# An antibody Fv against a Synechococcus DUF1257 protein

The target is a DUF1257 domain-containing protein from an unclassified Synechococcus.

Target sequence: MFDKAGIQTVSHLSILPTALTDLDRLASVLVAQGYRVEREGRLIGFAGESLRFDLKATSCAGIHFAWRRSASGPQLELIADLERQGASDTYQPRLQRILRLYALSQALDEVEASPALKDVCAC

Starting Fv, numbered sequentially along each chain: VH: QVQLVQSGGGLVQPGGSLRVSCAASGFTSGYSIMDWVRQAPGKGFEWVGRSLLLGNRVTTEYAASVRGRFTISRHTSEDLLYLELNTVKTEDTAVYFCARLVNGTATTSDDDDQVGIWGQGTMVTVSS VL: DIQMTQSPSSVSASVGDRVIITCRASQGIYDFLAWYQQKPGRAPRLLIYDARYLNSGVPSRFSGRGSGTEFTLTINSLQPEDFATYYCQQDDRAPWTFGGGTKVEIK

Predicted complex (target, then binder):
Amino acid sequence: MFDKAGIQTVSHLSILPTALTDLDRLASVLVAQGYRVEREGRLIGFAGESLRFDLKATSCAGIHFAWRRSASGPQLELIADLERQGASDTYQPRLQRILRLYALSQALDEVEASPALKDVCAC
Amino acid sequence: QVQLVQSGGGLVQPGGSLRVSCAASGFTSGYSIMDWVRQAPGKGFEWVGRSLLLGNRVTTEYAASVRGRFTISRHTSEDLLYLELNTVKTEDTAVYFCARLVNGTATTSDDDDQVGIWGQGTMVTVSS
Amino acid sequence: DIQMTQSPSSVSASVGDRVIITCRASQGIYDFLAWYQQKPGRAPRLLIYDARYLNSGVPSRFSGRGSGTEFTLTINSLQPEDFATYYCQQDDRAPWTFGGGTKVEIK
Repeated sequence: MFDKAGIQTVSHLSILPTALTDLDRLASVLVAQGYRVEREGRLIGFAGESLRFDLKATSCAGIHFAWRRSASGPQLELIADLERQGASDTYQPRLQRILRLYALSQALDEVEASPALKDVCAC
Repeated sequence: QVQLVQSGGGLVQPGGSLRVSCAASGFTSGYSIMDWVRQAPGKGFEWVGRSLLLGNRVTTEYAASVRGRFTISRHTSEDLLYLELNTVKTEDTAVYFCARLVNGTATTSDDDDQVGIWGQGTMVTVSS
Repeated sequence: DIQMTQSPSSVSASVGDRVIITCRASQGIYDFLAWYQQKPGRAPRLLIYDARYLNSGVPSRFSGRGSGTEFTLTINSLQPEDFATYYCQQDDRAPWTFGGGTKVEIK
């Protein structure tokens, strides 16, 4: 939240906790999904509010997602413009696809790390 | 130039096996998600399966009609995608396409033609 | 599985006509819908993705509309090269299913 001539609200930009911890995995999942990925920058809200991000994903349909590292732990926080992007019927389903691929990527690495599971088809 | 070039196919007897191949080139974001889709003569399309490459890991999904009989695999160092048709039936007769279907996410401005790309098709005929 | 139903199955039209093709999903798919054009003996060509966005190189006489379960492809002022079969494809969830096709023929 920014304070210029008064307290600028985060109503256009929301900071939401996530269970994600691996920024590089998230980036690779985003690239596999076809997003354009940008590291370290600032997200500018509709009212001019500005928040730093560690990772941003952009689509040609104007949908974007951004994350930053939490100040207090290993988790990533989602930076979202829920008033603008949440009005799109596809924001949540696209986010769910990203999260599913992240989980799948993590599970595939666990299968590779376990000799007993390497012969199992991950269909 | 983004291309999917197919090879293989032909005539096979019921219960037999056959491989169809797909060579990918020109993709700037790689070929992380690739599909096999078939079209029976005079009919519409049926999705056959998907190969998903995440980092160095490959996983696959199959349509119920082919699960357990068909296998999708990759040769990543040569950008090749394979479909092995095993225990084939006459209803497997179709033109088989490899494709990068719309993956429901996005394209970049330089990559507008990186999805919705199909190979030329390979005919597989299952006949006694 | 999500069934995709296209209508009509065929349409006879003249050059210059407006053609409207409808695609219905058996469950909500948001705007995760693509439209393809296929000419005989050829692979399909992507026209529209995400229900409404034109793929690169596709003429502006093509447009897509809809969300949820009901979608349309409109061809404004049909041209000779537009006589083909058109398919919708849902991209919400596996199995990735297609409509049965709409053949656009010369009247």

Nothing here is measured; every structure and outcome is a prediction.

## The light chain and CDR-H3

The first step changes heavy-chain N103->I with light-chain D31->T and F32->N. N103 only grazes the target, while D31 forms a salt bridge with target R94 and F32 rests against target T90, P93, R94 and R97. The modeled complex suggests that these changes greatly loosen binding relative to the starting design, which remains the current lead. No reliable pose emerges; losing both the acid and the ring beside R94 is a plausible cause.

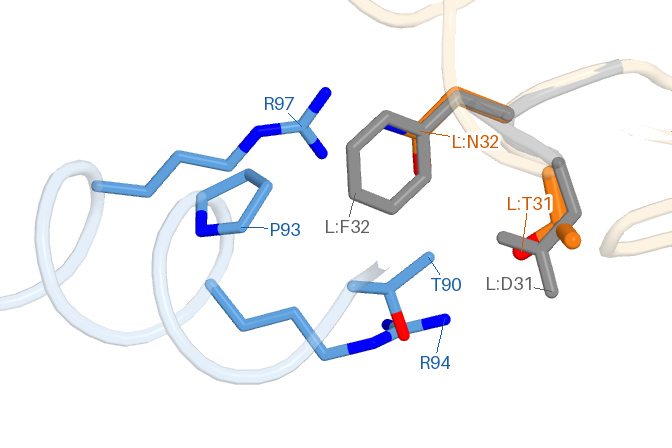
Light-chain F32->N and D31->T are laid onto the earlier pose, with old side chains gray, new ones orange, and target T90, P93, R94 and R97 blue. Each close-up shows one of several predicted models, with close polar atoms joined by dashes; some don't hold up in repeat predictions, and the text doesn't count them.

Next come heavy-chain A106->T and light-chain F32->Q and D91->W. A106 brushes the target around G34 and C60, F32 covers the patch around target P93, and D91 hydrogen-bonds through its backbone to target R97. With these in place, the binder is predicted to fall far short of the current lead. It cannot be placed confidently. F32 is again missing, though the bulky tryptophan could matter as much.

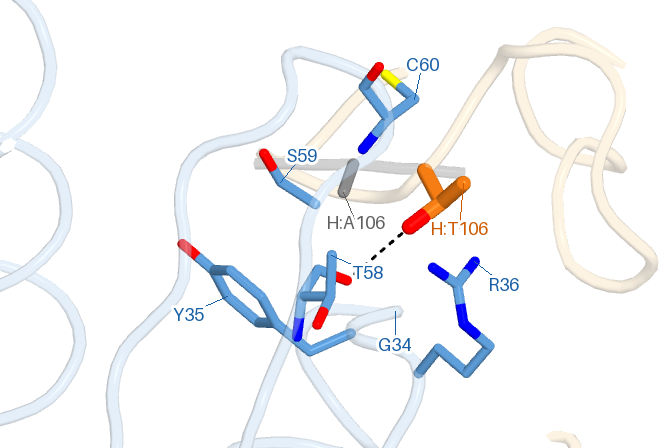
Heavy-chain A106->T is shown with target G34, Y35, R36, S59 and C60.

Heavy-chain I33->V, T59->V, G104->E and T107->A follow. T59 sits against target L108, the G104 backbone hydrogen-bonds to target R94, and I33 and T107 make only glancing contact. The prediction classes this mutant as affinity-reducing. E104 forms a salt bridge with target R97, but the R94 bond disappears and V59 scarcely reaches L108, so the new charge pair seems not to cover the losses.

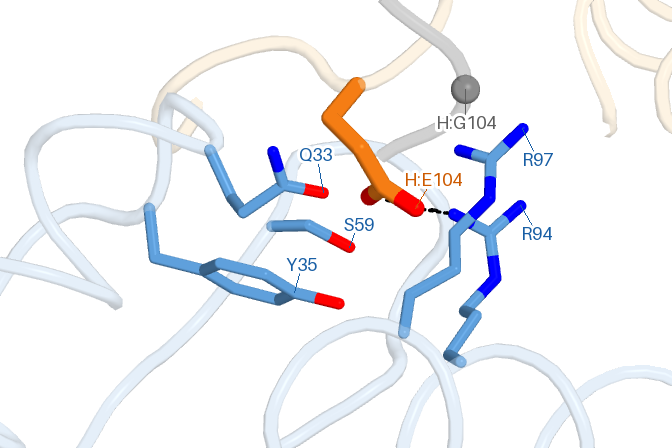
Heavy-chain G104->E is shown near target Q33, R94 and R97, with the old binder laid onto the new pose.

## The heavy-chain loops and the helix around target S28

This step makes heavy-chain Y31->N, G55->R, G104->P and S109->D. Of the old residues, only G104 has a steady contact, its backbone bond to target R94. In the models, the set appears to boost binding, and it becomes the current lead.

The pose shifts. N31 hydrogen-bonds to target S28 and the A32 backbone and lies against target V31. R55 leans on target R25 and S28, P104 meets target C60, and heavy-chain D109 finds no partner. The gain probably comes from engaging this helix more fully, although no change is tested alone.

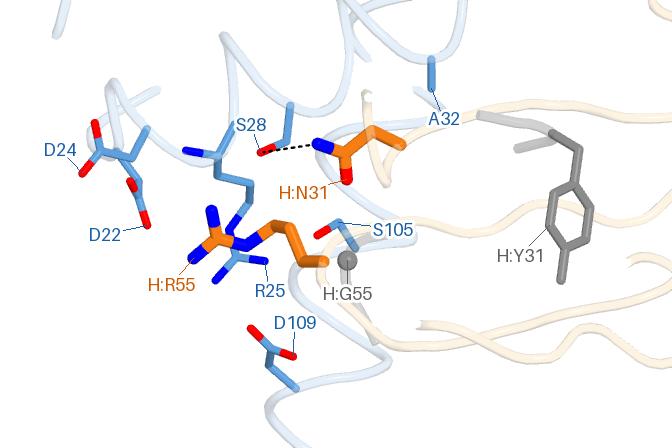
Heavy-chain G55->R and Y31->N are shown with target D22, R25, S28 and A32.

Heavy-chain L52->I and T107->S alter residues that touch target L101 and R36, respectively. Placed in the current lead, the pair seems favorable to predicted binding, and both are carried forward. I52 now contacts target L104, S107 only skims target R36 and C60, and heavy-chain A106 gains a backbone hydrogen bond with target G34. The smaller serine may let CDR-H3 settle, or isoleucine may suit the leucine-rich surface better.

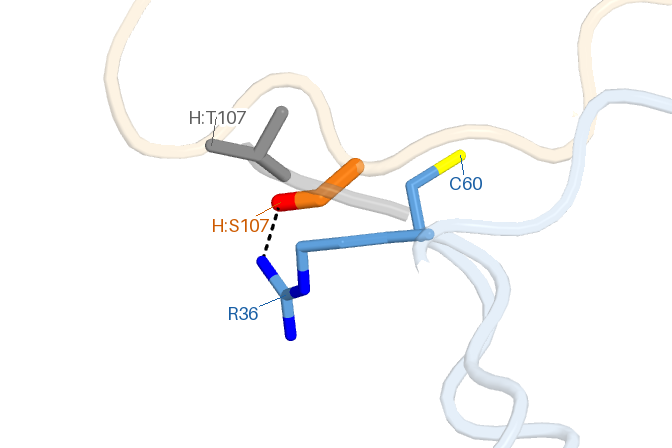
Heavy-chain T107->S is shown beside target R36 and C60.

The next changes are heavy-chain L54->E and light-chain Y30->M. L54 nestles among target V29, L101 and S105, and Y30 lies on target T90 and P93. The modeling suggests much looser binding than the current lead's, with no dependable pose. Putting a carboxylate into a largely hydrophobic site is probably costly, and losing the tyrosine ring may add to that.

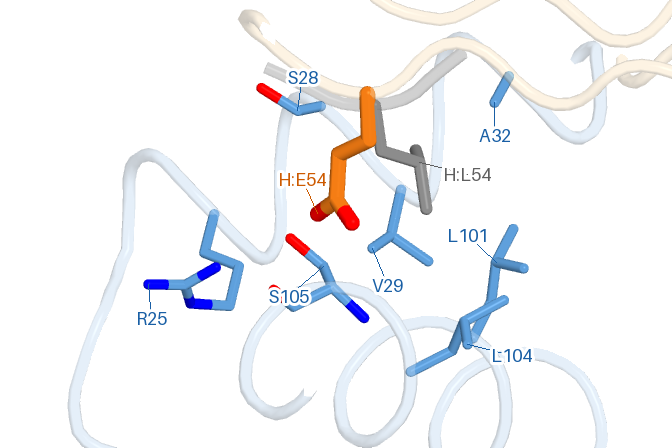
Heavy-chain L54->E is laid onto the earlier pose among target V29, L101, L104 and S105.

Then come heavy-chain N31->H, R55->K, V58->P and D109->N. N31 hydrogen-bonds to target S28; R55 lies along target R25 and S28 and, in the current lead, pairs with target D22. The other two have no stable contacts. So changed, the binder is predicted to underperform the current lead. H31 loses its hold, and K55 keeps only the contact with the like-charged R25, suggesting that positive charge alone may not replace arginine's reach and hydrogen bonding.

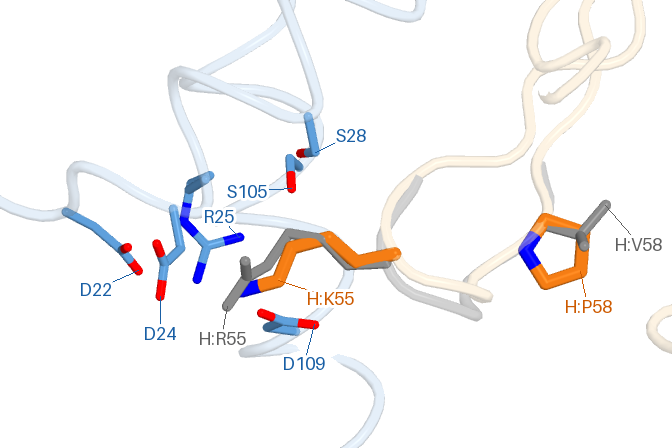
Heavy-chain R55->K and V58->P are shown with target D22, R25 and S28.

Heavy-chain N31->Y, R55->G and D109->S restore starting residues. N31 and R55 both engage target S28 and its neighbors, whereas heavy-chain D109 has no steady partner. The computed classification is strongly affinity-reducing. None of the restored residues keeps steady contact. Since heavy-chain P104 is still present, the proline alone seems unlikely to explain the earlier gain.

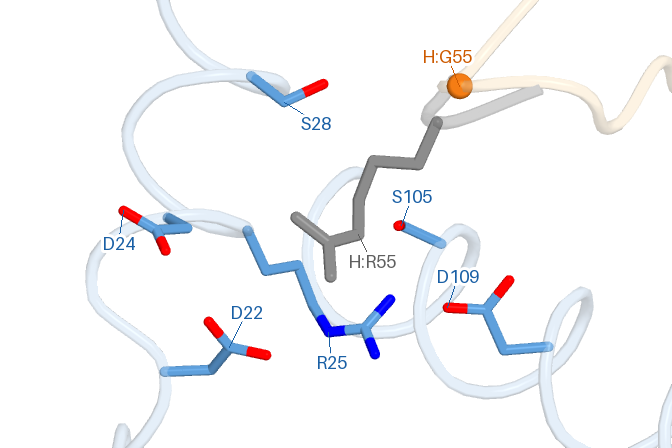
Heavy-chain R55->G is shown near target D22, R25 and S28.

The following step combines heavy-chain R55->P, T59->R and A106->E with light-chain Y30->K. On the target, R55 pairs with D22, T59 touches L108, A106 bonds to the G34 backbone, and Y30 covers T90 and P93. By prediction, the combination severely compromises binding. Without a trustworthy pose, and with so many sites disturbed, the loss cannot be assigned to any one.

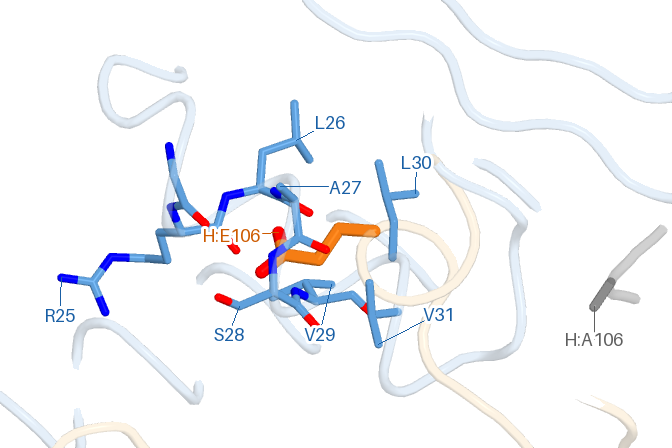
Heavy-chain A106->E is laid onto the earlier pose, with target D24 through V31 drawn.

## CDR-H1 and the light-chain contacts

Heavy-chain N31->Y and I33->T now accompany light-chain D91->E. N31 holds target S28, V31 and A32, I33 grazes target A32 and L101, and D91 here forms a salt bridge with target R97. In the current lead, these changes seem highly unfavorable to modeled binding. T33 gains a hydrogen bond to the A32 backbone, but Y31 disengages and E91 reaches R97 only through its backbone. Tyrosine again looks poorly suited to the site that asparagine fills.

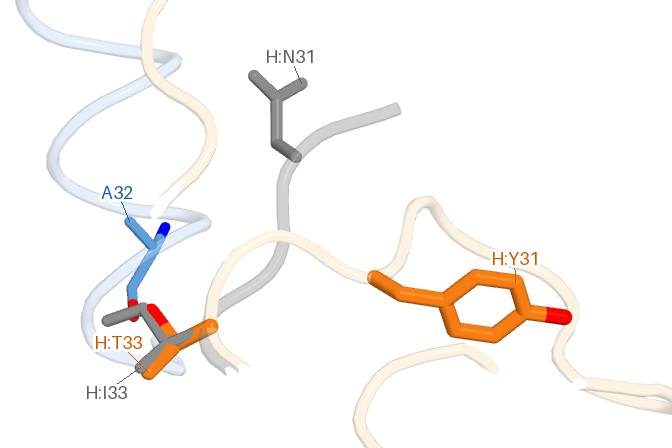
Heavy-chain N31->Y and I33->T are shown beside target A32, with the old binder laid onto the new pose.

Next are heavy-chain N31->L and S32->F with light-chain D31->Q and D50->Y. N31 bonds to target S28, S32 brushes target A32, and both aspartates form salt bridges with target R94. The model points to far looser binding than the current lead's and settles on no convincing pose. Stripping the acids from R94 is a likely contributor, as is leucine's inability to make a side-chain hydrogen bond.

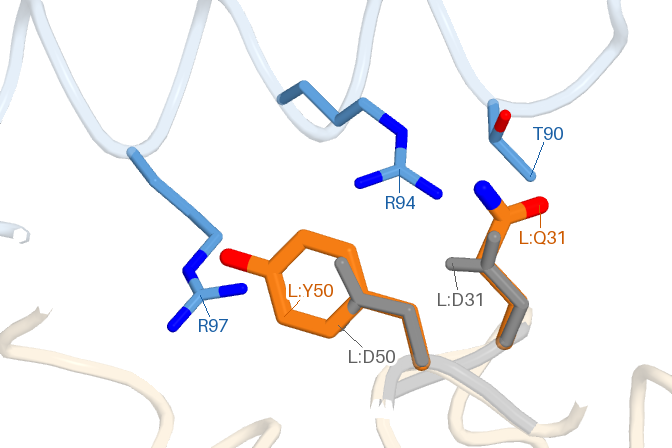
Light-chain D50->Y and D31->Q are laid onto the earlier pose near target T90, R94 and R97.

## The loops at target G34 and C60, and the helix around L108

This step introduces heavy-chain S32->T and A106->P with light-chain Y49->L. S32 lightly touches target A32, A106 shares a backbone hydrogen bond with target G34, and Y49 rests on target C60. With these in place, the binder is predicted to outbind the current lead, and replaces it.

The new residues hardly touch the target. Instead, heavy-chain T105 takes up a backbone bond with G34 and settles against C60. Proline may stiffen CDR-H3 in a shape that presents T105 well, though its effect is not isolated.

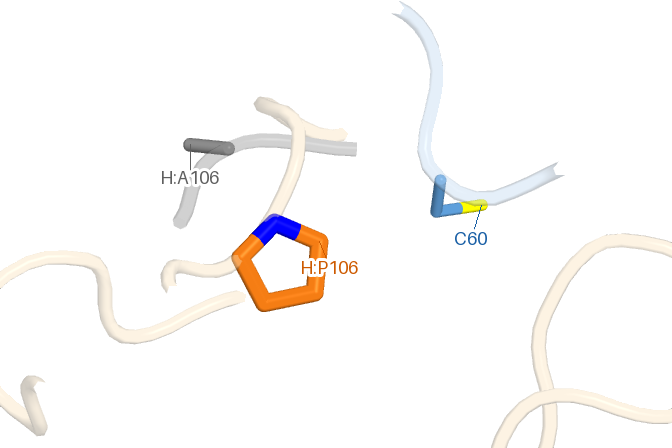
Heavy-chain A106->P is shown beside target C60, with the old binder laid onto the new pose.

Heavy-chain I33->V and R57->Y are then tried with light-chain D31->E and Y53->P. I33 contacts target A32, while R57 pairs with target D109 and lies along L108 and E112. D31 pairs with target R94, and Y53 touches target A61. This mutant is predicted to be strongly affinity-reducing, and its pose is uncertain. Tyrosine cannot replace the R57 salt bridge, and proline may distort CDR-L2.

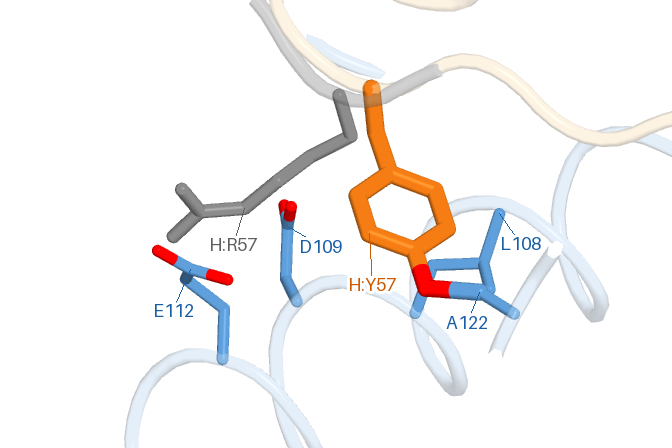
Heavy-chain R57->Y is shown with target L108, D109 and E112.

Another step makes heavy-chain V102->R and N103->G with light-chain L49->Y. V102 sits against target Q33, while N103 and L49 skim target G34 and C60, respectively. In the calculation, the set appears to compromise binding. Y49 regains C60, but heavy-chain T105 slips off target S59 and C60, and R102, still on Q33, comes close to target R97. Charge repulsion or a floppier loop could be responsible.

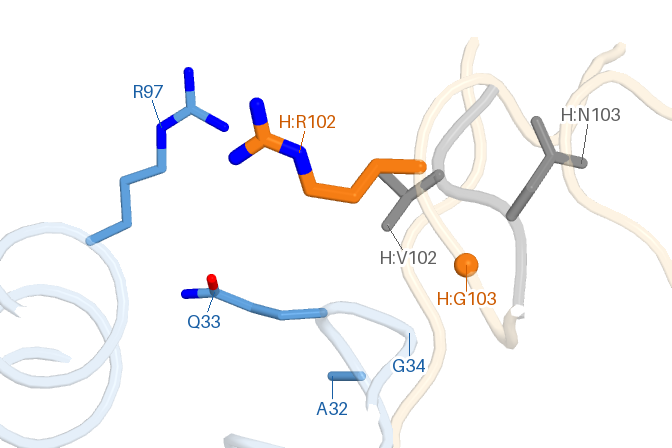
Heavy-chain V102->R and N103->G are shown with target Q33, G34 and R97.

Heavy-chain V102->R is also paired with T105->G. V102 touches target Q33, and T105 hydrogen-bonds to target G34 while contacting R36, S59 and C60. Placed in the current lead, the pair seems unfavorable to predicted binding. R102 now only grazes Q33, and G105 just reaches G34. No close approach to target R97 appears this time, so lost packing and hydrogen bonding are the simpler explanation.

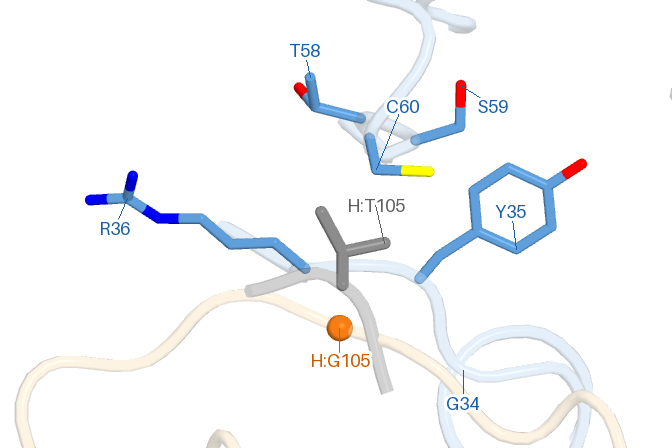
Heavy-chain T105->G is shown with target G34, R36, S59 and C60.

## The whole interface

The best design carries heavy-chain Y31->N, S32->T, L52->I, G55->R, G104->P, A106->P, T107->S and S109->D, plus light-chain Y49->L. It is predicted to bind far better than the start, with a confidently modeled interface.

Its sequence: VH: QVQLVQSGGGLVQPGGSLRVSCAASGFTSGNTIMDWVRQAPGKGFEWVGRSILLRNRVTTEYAASVRGRFTISRHTSEDLLYLELNTVKTEDTAVYFCARLVNPTPSTDDDDDQVGIWGQGTMVTVSS VL: DIQMTQSPSSVSASVGDRVIITCRASQGIYDFLAWYQQKPGRAPRLLILDARYLNSGVPSRFSGRGSGTEFTLTINSLQPEDFATYYCQQDDRAPWTFGGGTKVEIK

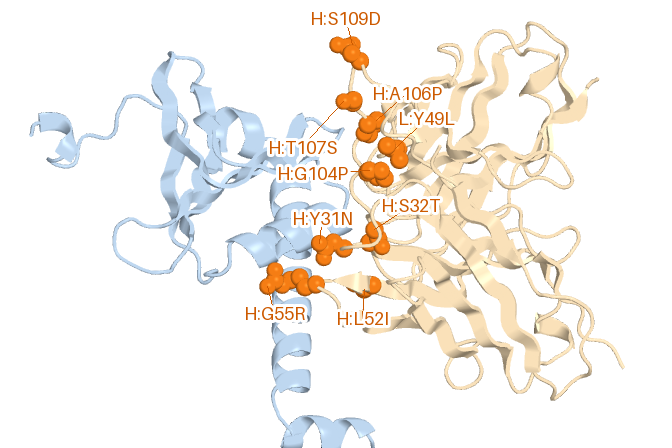
The final complex shows the target in pale blue and the binder in pale orange, with side chains that differ from the start as orange spheres.

Around target R94 and R97, the predictions favor acids and aromatic rings. Light-chain D31 and D50 pair with R94, light-chain D91 and D92 hold R97, and light-chain Y30 and F32 cover target T90 and P93. Along the target's L101 to E112 helix, they favor hydrophobic heavy-chain L54, heavy-chain T59 against target L108, and heavy-chain R57 opposite target D109.

Near target S28, the models prefer a compact hydrogen-bonding side chain, heavy-chain N31, and the long reach of heavy-chain R55 toward target D22. In CDR-H3, they prefer heavy-chain V102 against target Q33 and a proline-flanked T105 that bonds to target G34 and contacts C60.

The predictions argue against removing the light-chain acids or the rings at light-chain 30 and 32. In the heavy chain, they disfavor charge at 54 or 102, rings or leucine at 31, replacing R55 or R57, and glycine at 105. Because every step changes several residues, each of these preferences is an inference from combinations.